Researcher: The target is the enamine deaminase RidA from Paraglaciecola hydrolytica.

Target sequence: MLAEGVTFYPHSNPNLPFSTATQVGNIVYLSGQIGDKDGMLSSDMATQAHQVMLNIQAATKATGVTMADIFKCTVMIDDMAQWKAFSDIYITYFDKTTLPARSAFGADGLAMNAMFEVECMAYKAQ

Starting binder: EVILLADEDEPVTYSVDDLIKAIEKSKDYSSYENDDGNKVYVGLVKIVYKDGSTVNGALAVSKDVAKVFFSDGKVVEKKVDGDTVTLLLDKNQ

The predicted pose of the binder on its target:
Amino acid sequence: MLAEGVTFYPHSNPNLPFSTATQVGNIVYLSGQIGDKDGMLSSDMATQAHQVMLNIQAATKATGVTMADIFKCTVMIDDMAQWKAFSDIYITYFDKTTLPARSAFGADGLAMNAMFEVECMAYKAQ
Amino acid sequence: EVILLADEDEPVTYSVDDLIKAIEKSKDYSSYENDDGNKVYVGLVKIVYKDGSTVNGALAVSKDVAKVFFSDGKVVEKKVDGDTVTLLLDKNQ
Repeated sequence: MLAEGVTFYPHSNPNLPFSTATQVGNIVYLSGQIGDKDGMLSSDMATQAHQVMLNIQAATKATGVTMADIFKCTVMIDDMAQWKAFSDIYITYFDKTTLPARSAFGADGLAMNAMFEVECMAYKAQ
Repeated sequence: EVILLADEDEPVTYSVDDLIKAIEKSKDYSSYENDDGNKVYVGLVKIVYKDGSTVNGALAVSKDVAKVFFSDGKVVEKKVDGDTVTLLLDKNQ
């Protein structure tokens, strides 16, 4: 039943074990993003934070939503001492009057040794 | 937040020590250590142009590099020269 009501947005890399996103009704579930660009991660925290948010933005475009449609994010941070610095960059990608709901917590062993992974959900009006 | 006075048409030169002091005075500033071992100060900024218009963003500055992040995803990055950095903060980029 749920599979019949689900839209799958395939990842452009067919070897990865996940979709770019799935959609159930009006909710788009974007896969978590890390701050990689062209298969590489910057060693700089601010650059990784910026790139993870750009990668989320790219995923919104691929699924027909925008950053303004995001209503919930989960932020996984390798070093929680960087919570505020990450948040200052993160918040620049949103309208401060309509910030998404958010959880943020420490996580060890993120993909590619990334400093951040961010997973968001967006509303898509039919 | 930090107030940056900018000119959308011409680069403006800023003292790195002044930028860092302004970030530290915001009370909610943050910092991290970059790959070169330099402390990077991060804070929210309001960029004020000569026509009175403003743009919001974030500033990340160390003794070696300054970066300004705009809400549309654009980044201005320049290496520090001595104790100053020169930034073109064009709001129409």

All structures and binding outcomes here are computed predictions, not measurements.

What does the binder mutation K67Q, on strand 6, do?

Modeller: Predicted affinity is essentially unchanged. Glutamine keeps lysine's hydrogen bond to target T47 but, being neutral, gives up the salt bridge with target D44. Binder Y32 and D35 also stop packing against target D44 and S43, respectively. The starting design remains the incumbent, our best so far.

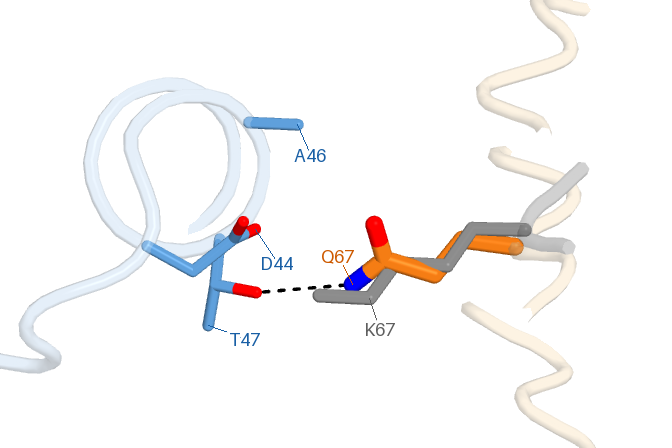
Binder K67Q near target D44, A46 and T47, with the old side chain gray, the new one orange and target residues blue. Each close-up shows one of several predicted models, with close polar atoms joined by dashes; the text follows the consensus of the predictions, so the two can differ.

Researcher: What about A58L, on strand 5?

Modeller: Predicted affinity decreases, so the incumbent stays. Alanine only grazes target D88 and T92, and with leucine the binder has no reliable placement. There may be too little room for a larger side chain.

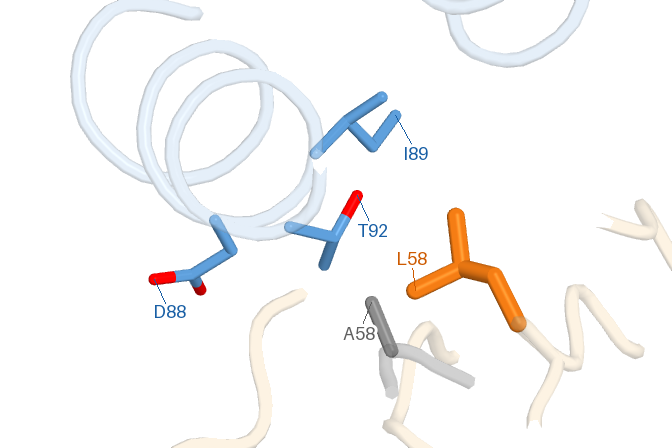
Binder A58L beside target D88, I89 and T92.

Researcher: And F70Y, on strand 6?

Modeller: The modelled interface improves, making this candidate the incumbent. Either ring just brushes target T92, and binder D35 loses its hydrogen bond to target S43. The contacts don't explain why the added hydroxyl helps.

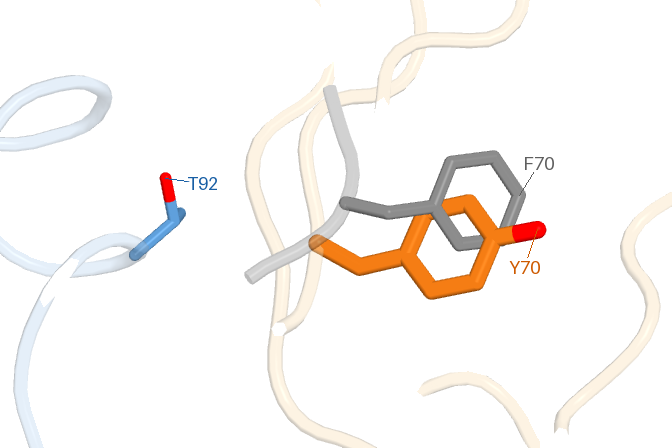
Binder F70Y beside target T92.

Researcher: How does K67Q fare with Y70 in place?

Modeller: Here it is predicted to be severely damaging, and it is dropped. Lysine's salt bridge to target D44 and hydrogen bond to T47 give way to an uncertain binding arrangement. Perhaps this background leans more heavily on the charge pair.

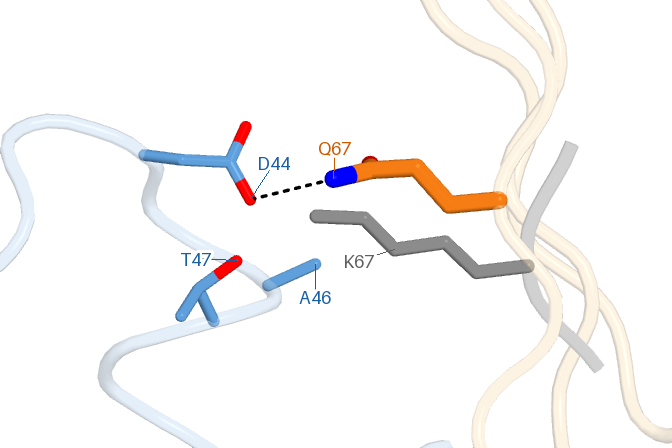
Binder K67Q near target D44, A46 and T47.

Researcher: Suppose we combine D35H, in a loop, with K67Y.

Modeller: Predicted affinity is far lower, and neither mutation is kept. In the incumbent, D35 rests against target S43 while K67 engages target D44 and T47. The candidate has no dependable docking position. Tyrosine cannot form lysine's salt bridge, but either change could be responsible.

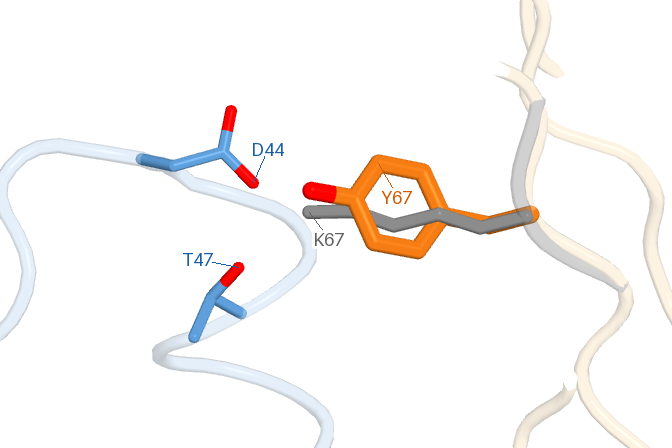
Binder K67Y, laid onto the incumbent's pose, with target D44 and T47.

Researcher: What happens with N56E, on strand 5, plus Y70N?

Modeller: The modelled interface deteriorates sharply, so both are discarded. Binder N56 lay against target K96 and Y70 skimmed target T92, but now the binder's position is unresolved. Glutamate might in principle pair with that lysine, while removing an aromatic ring could unsettle the binder's sheet. Their effects can't be separated.

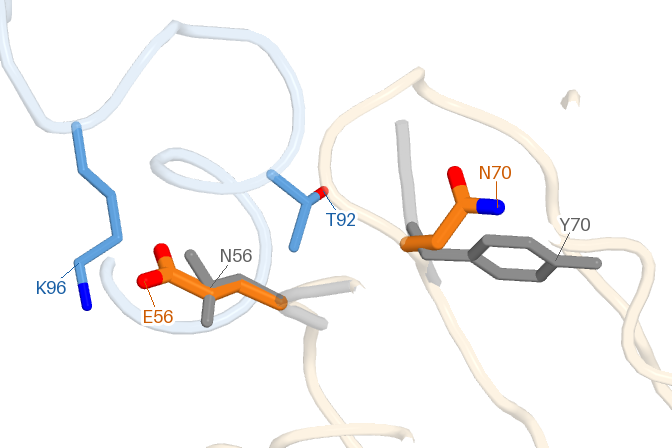
Binder N56E and Y70N, laid onto the incumbent's pose, with target T92 and K96.

Researcher: And D35H by itself?

Modeller: Predicted affinity decreases steeply, leaving the incumbent in place. Aspartate sat against target S43, whereas histidine yields no trustworthy complex. This loop may need a small or acidic residue. D35H could therefore account for the earlier loss with K67Y, whose own effect remains unknown.

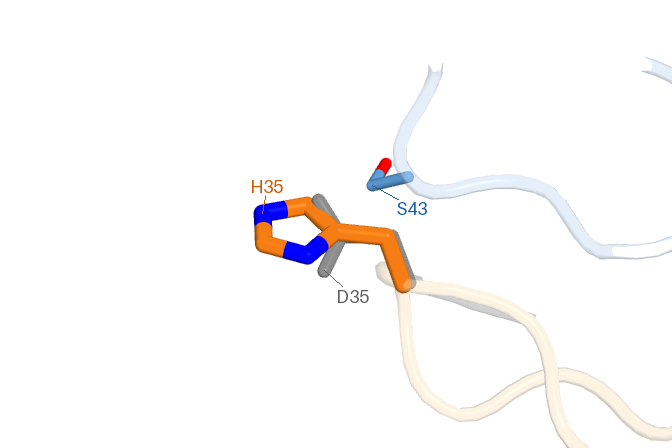
Binder D35H beside target S43.

Researcher: What does V75Q, on strand 7, give?

Modeller: Predicted affinity is higher, and Q75 joins Y70 in the incumbent. Both valine and glutamine pack against target H50, though a longer, flexible side chain may fit the ring better. Elsewhere, binder D35 trades its packing against target S43 for a hydrogen bond.

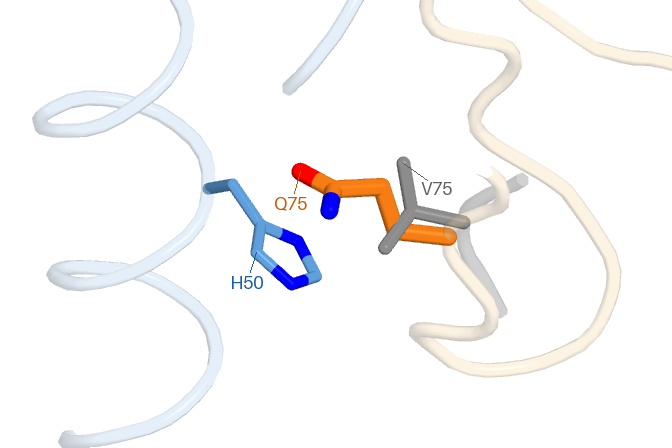
Binder V75Q beside target H50.

Researcher: How about N34H, on strand 3, together with Q75H?

Modeller: The pair is predicted to be highly damaging and is set aside. Locally it looks attractive: H34 packs against target D44, which asparagine hardly reached, and H75 adds a hydrogen bond to target H50. But the binder shifts, losing its D28 salt bridge to target K84, its Y32 packing on target D44 and its A58 packing on target D88. Those losses seem to outweigh the gains, whichever histidine causes them.

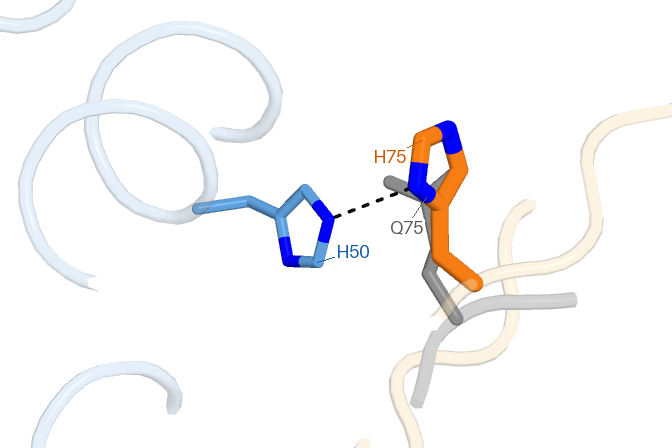
Binder Q75H beside target H50.

Researcher: Does S53T, on strand 5, matter?

Modeller: It is predicted to be tolerated, with no gain to displace the incumbent. Neither serine nor threonine makes lasting contact with the target, so the extra methyl probably has little to affect.

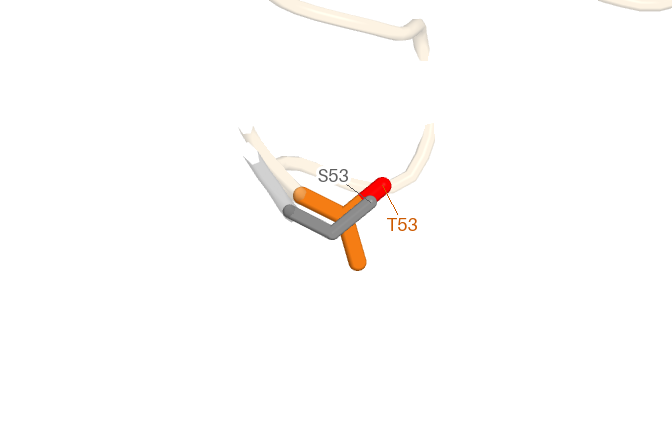
Binder S53T, with no target residue close enough to be drawn.

Researcher: And K74W, on strand 7?

Modeller: Predicted affinity is much lower, so K74 stays. Neither side chain touches the target consistently, yet the salt bridge between binder D28 and target K84 disappears. The bulky ring or lost charge may act indirectly, but the contacts don't show how.

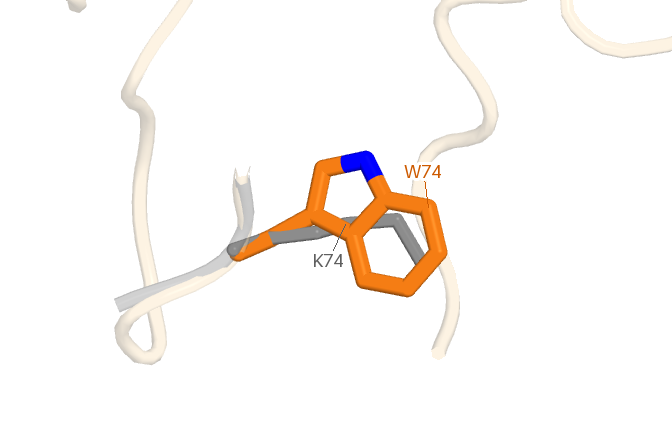
Binder K74W, with no target residue near enough to be drawn.

Researcher: What comes of Y32H, on strand 3?

Modeller: The modelled interface deteriorates badly, and the incumbent stands. Tyrosine packs across target D44, M45 and A46, hydrogen-bonding to D44 and the backbone of A46. With histidine, no convincing arrangement emerges. It can form hydrogen bonds, but probably lacks the reach for these.

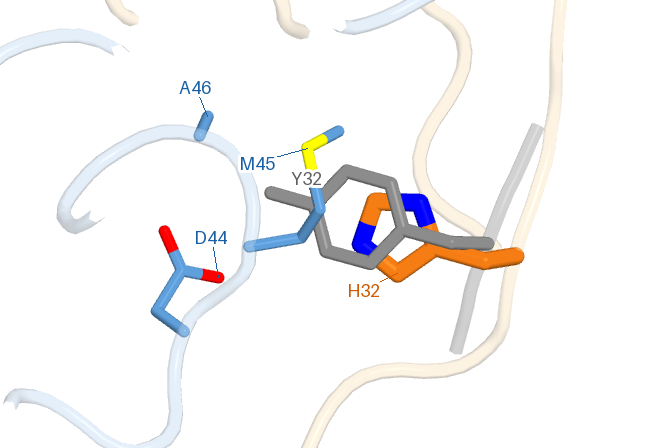
Binder Y32H, laid onto the incumbent's pose, with target D44, M45 and A46.

Researcher: What if K67Q comes with the loop mutation D72N?

Modeller: Predicted affinity increases, and both enter the incumbent alongside Y70 and Q75. Position 67 exchanges its salt bridge with target D44 for a hydrogen bond to target T47. Binder N72 keeps aspartate's backbone hydrogen bond to target Q57 and adds a side-chain bond to it, packing against target M67 and a backbone-to-backbone bond with target T92.

A neutral amide can donate hydrogen bonds and is easier to bury than a carboxylate, which may let the loop settle closer. K67Q alone never helped, but that was in other backgrounds and D72N isn't tested alone, so credit belongs to the pair.

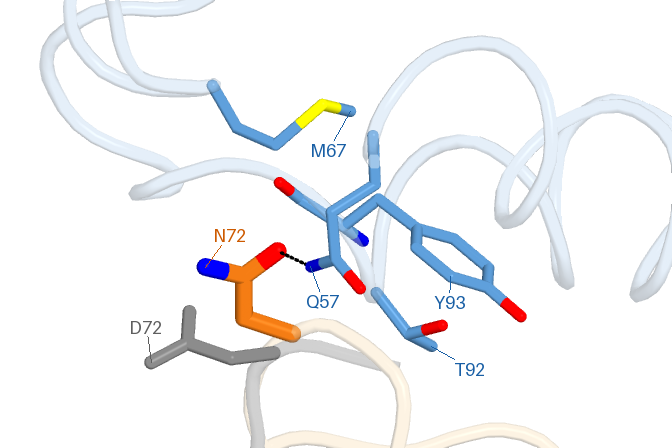
Binder D72N among target Q57, M67, T92 and Y93.

Researcher: How does Y32F compare?

Modeller: It is predicted to be very damaging and isn't adopted. Phenylalanine keeps the ring but lacks the hydroxyl for bonding to target D44 and the A46 backbone, and the binder's placement becomes uncertain. Together with Y32H, this suggests the site needs both tyrosine's length and its polar tip.

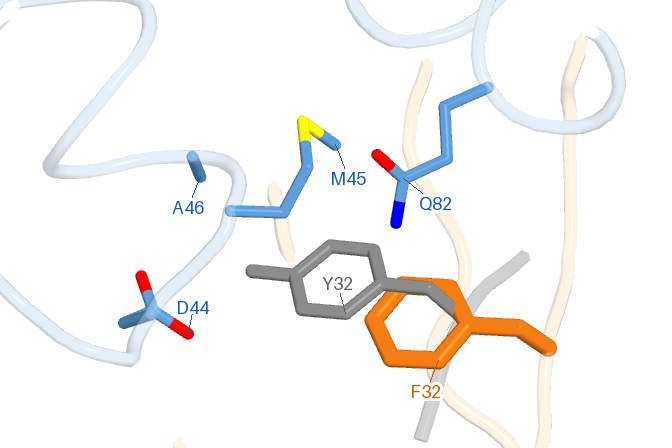
Binder Y32F, laid onto the incumbent's pose, with target D44, M45, A46 and Q82.

Researcher: What about L44I, on strand 4, with Q75M?

Modeller: Predicted affinity is about level, so the incumbent is retained. Isoleucine packs against target D88 as leucine did, and methionine takes over glutamine's contact with target H50. Both positions seem to supply mainly shape, with no apparent need for an amide at 75.

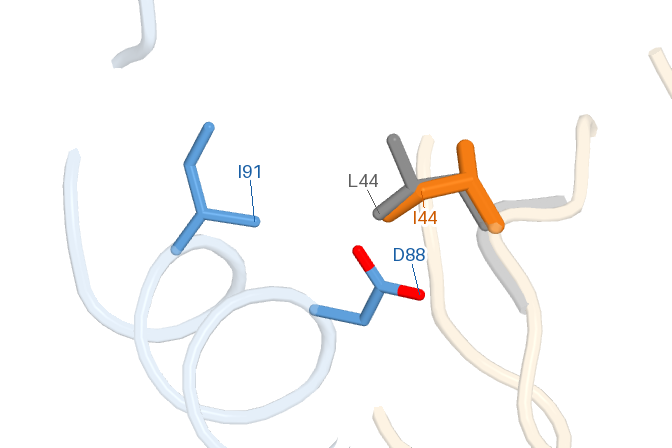
Binder L44I beside target D88 and I91.

Researcher: And V42R, also on strand 4?

Modeller: Predicted affinity decreases greatly, and valine is kept. It sits against target A85, a small nonpolar patch on a helix, while arginine leaves the complex poorly defined. A long, charged side chain probably cannot fit there, even with target D88 nearby.

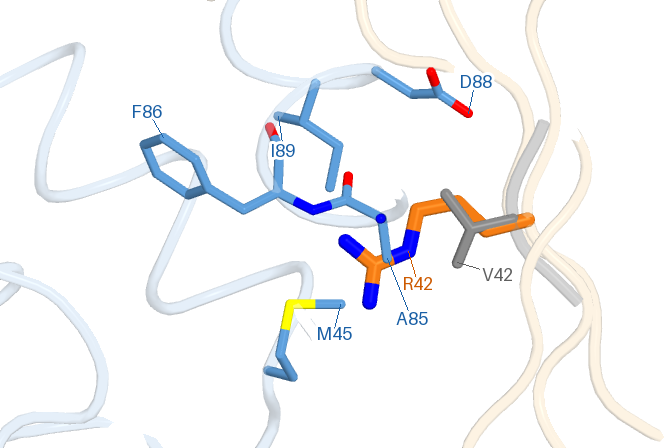
Binder V42R, laid onto the incumbent's pose, with target M45, A85, F86, D88 and I89.

Researcher: Which design is best overall?

Modeller: The one carrying K67Q, F70Y, D72N and V75Q. Its predicted affinity is far higher than the starting design's, and its interface is modelled with confidence.

Final binder: EVILLADEDEPVTYSVDDLIKAIEKSKDYSSYENDDGNKVYVGLVKIVYKDGSTVNGALAVSKDVAQVFYSNGKQVEKKVDGDTVTLLLDKNQ

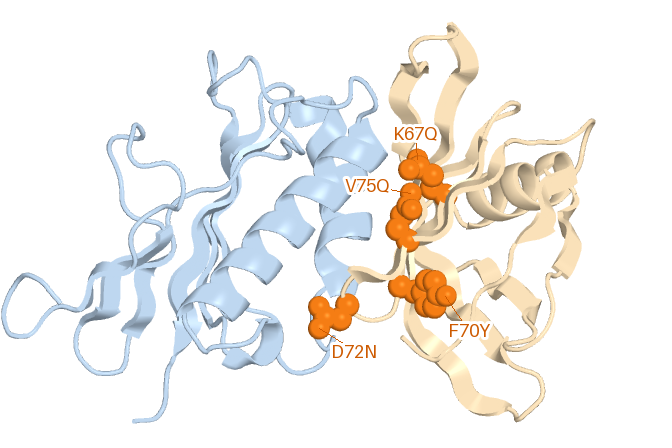
The final complex, with the target pale blue, the binder pale orange and side chains that differ from the start as orange spheres.

Researcher: So what does this target want from a binder?

Modeller: The predictions favor a sheet laid across the target's helices, with tyrosine at binder position 32 bonding to target D44 and the A46 backbone. Compact nonpolar residues suit binder positions 42 and 58, facing target A85, D88 and I89, with leucine or isoleucine at 44. Binder F69, never varied, covers target A46, H50 and I89.

Around that core, they favor binder D35 at target S43, a flexible glutamine or methionine at 75 against target H50, and tyrosine at 70. Binder N72, reaching target Q57, M67 and T92, is favored together with Q67 at target T47. Binder D28 and S30, also unvaried, hold target K84 and A85.

The predictions argue against replacing binder Y32, enlarging 42 or 58, placing histidine at 35 or tryptophan at 74, and gaining local contacts at the cost of shifting the whole binder. Removing the charge at binder position 67 calls for care, since its predicted effect depends on the rest of the design.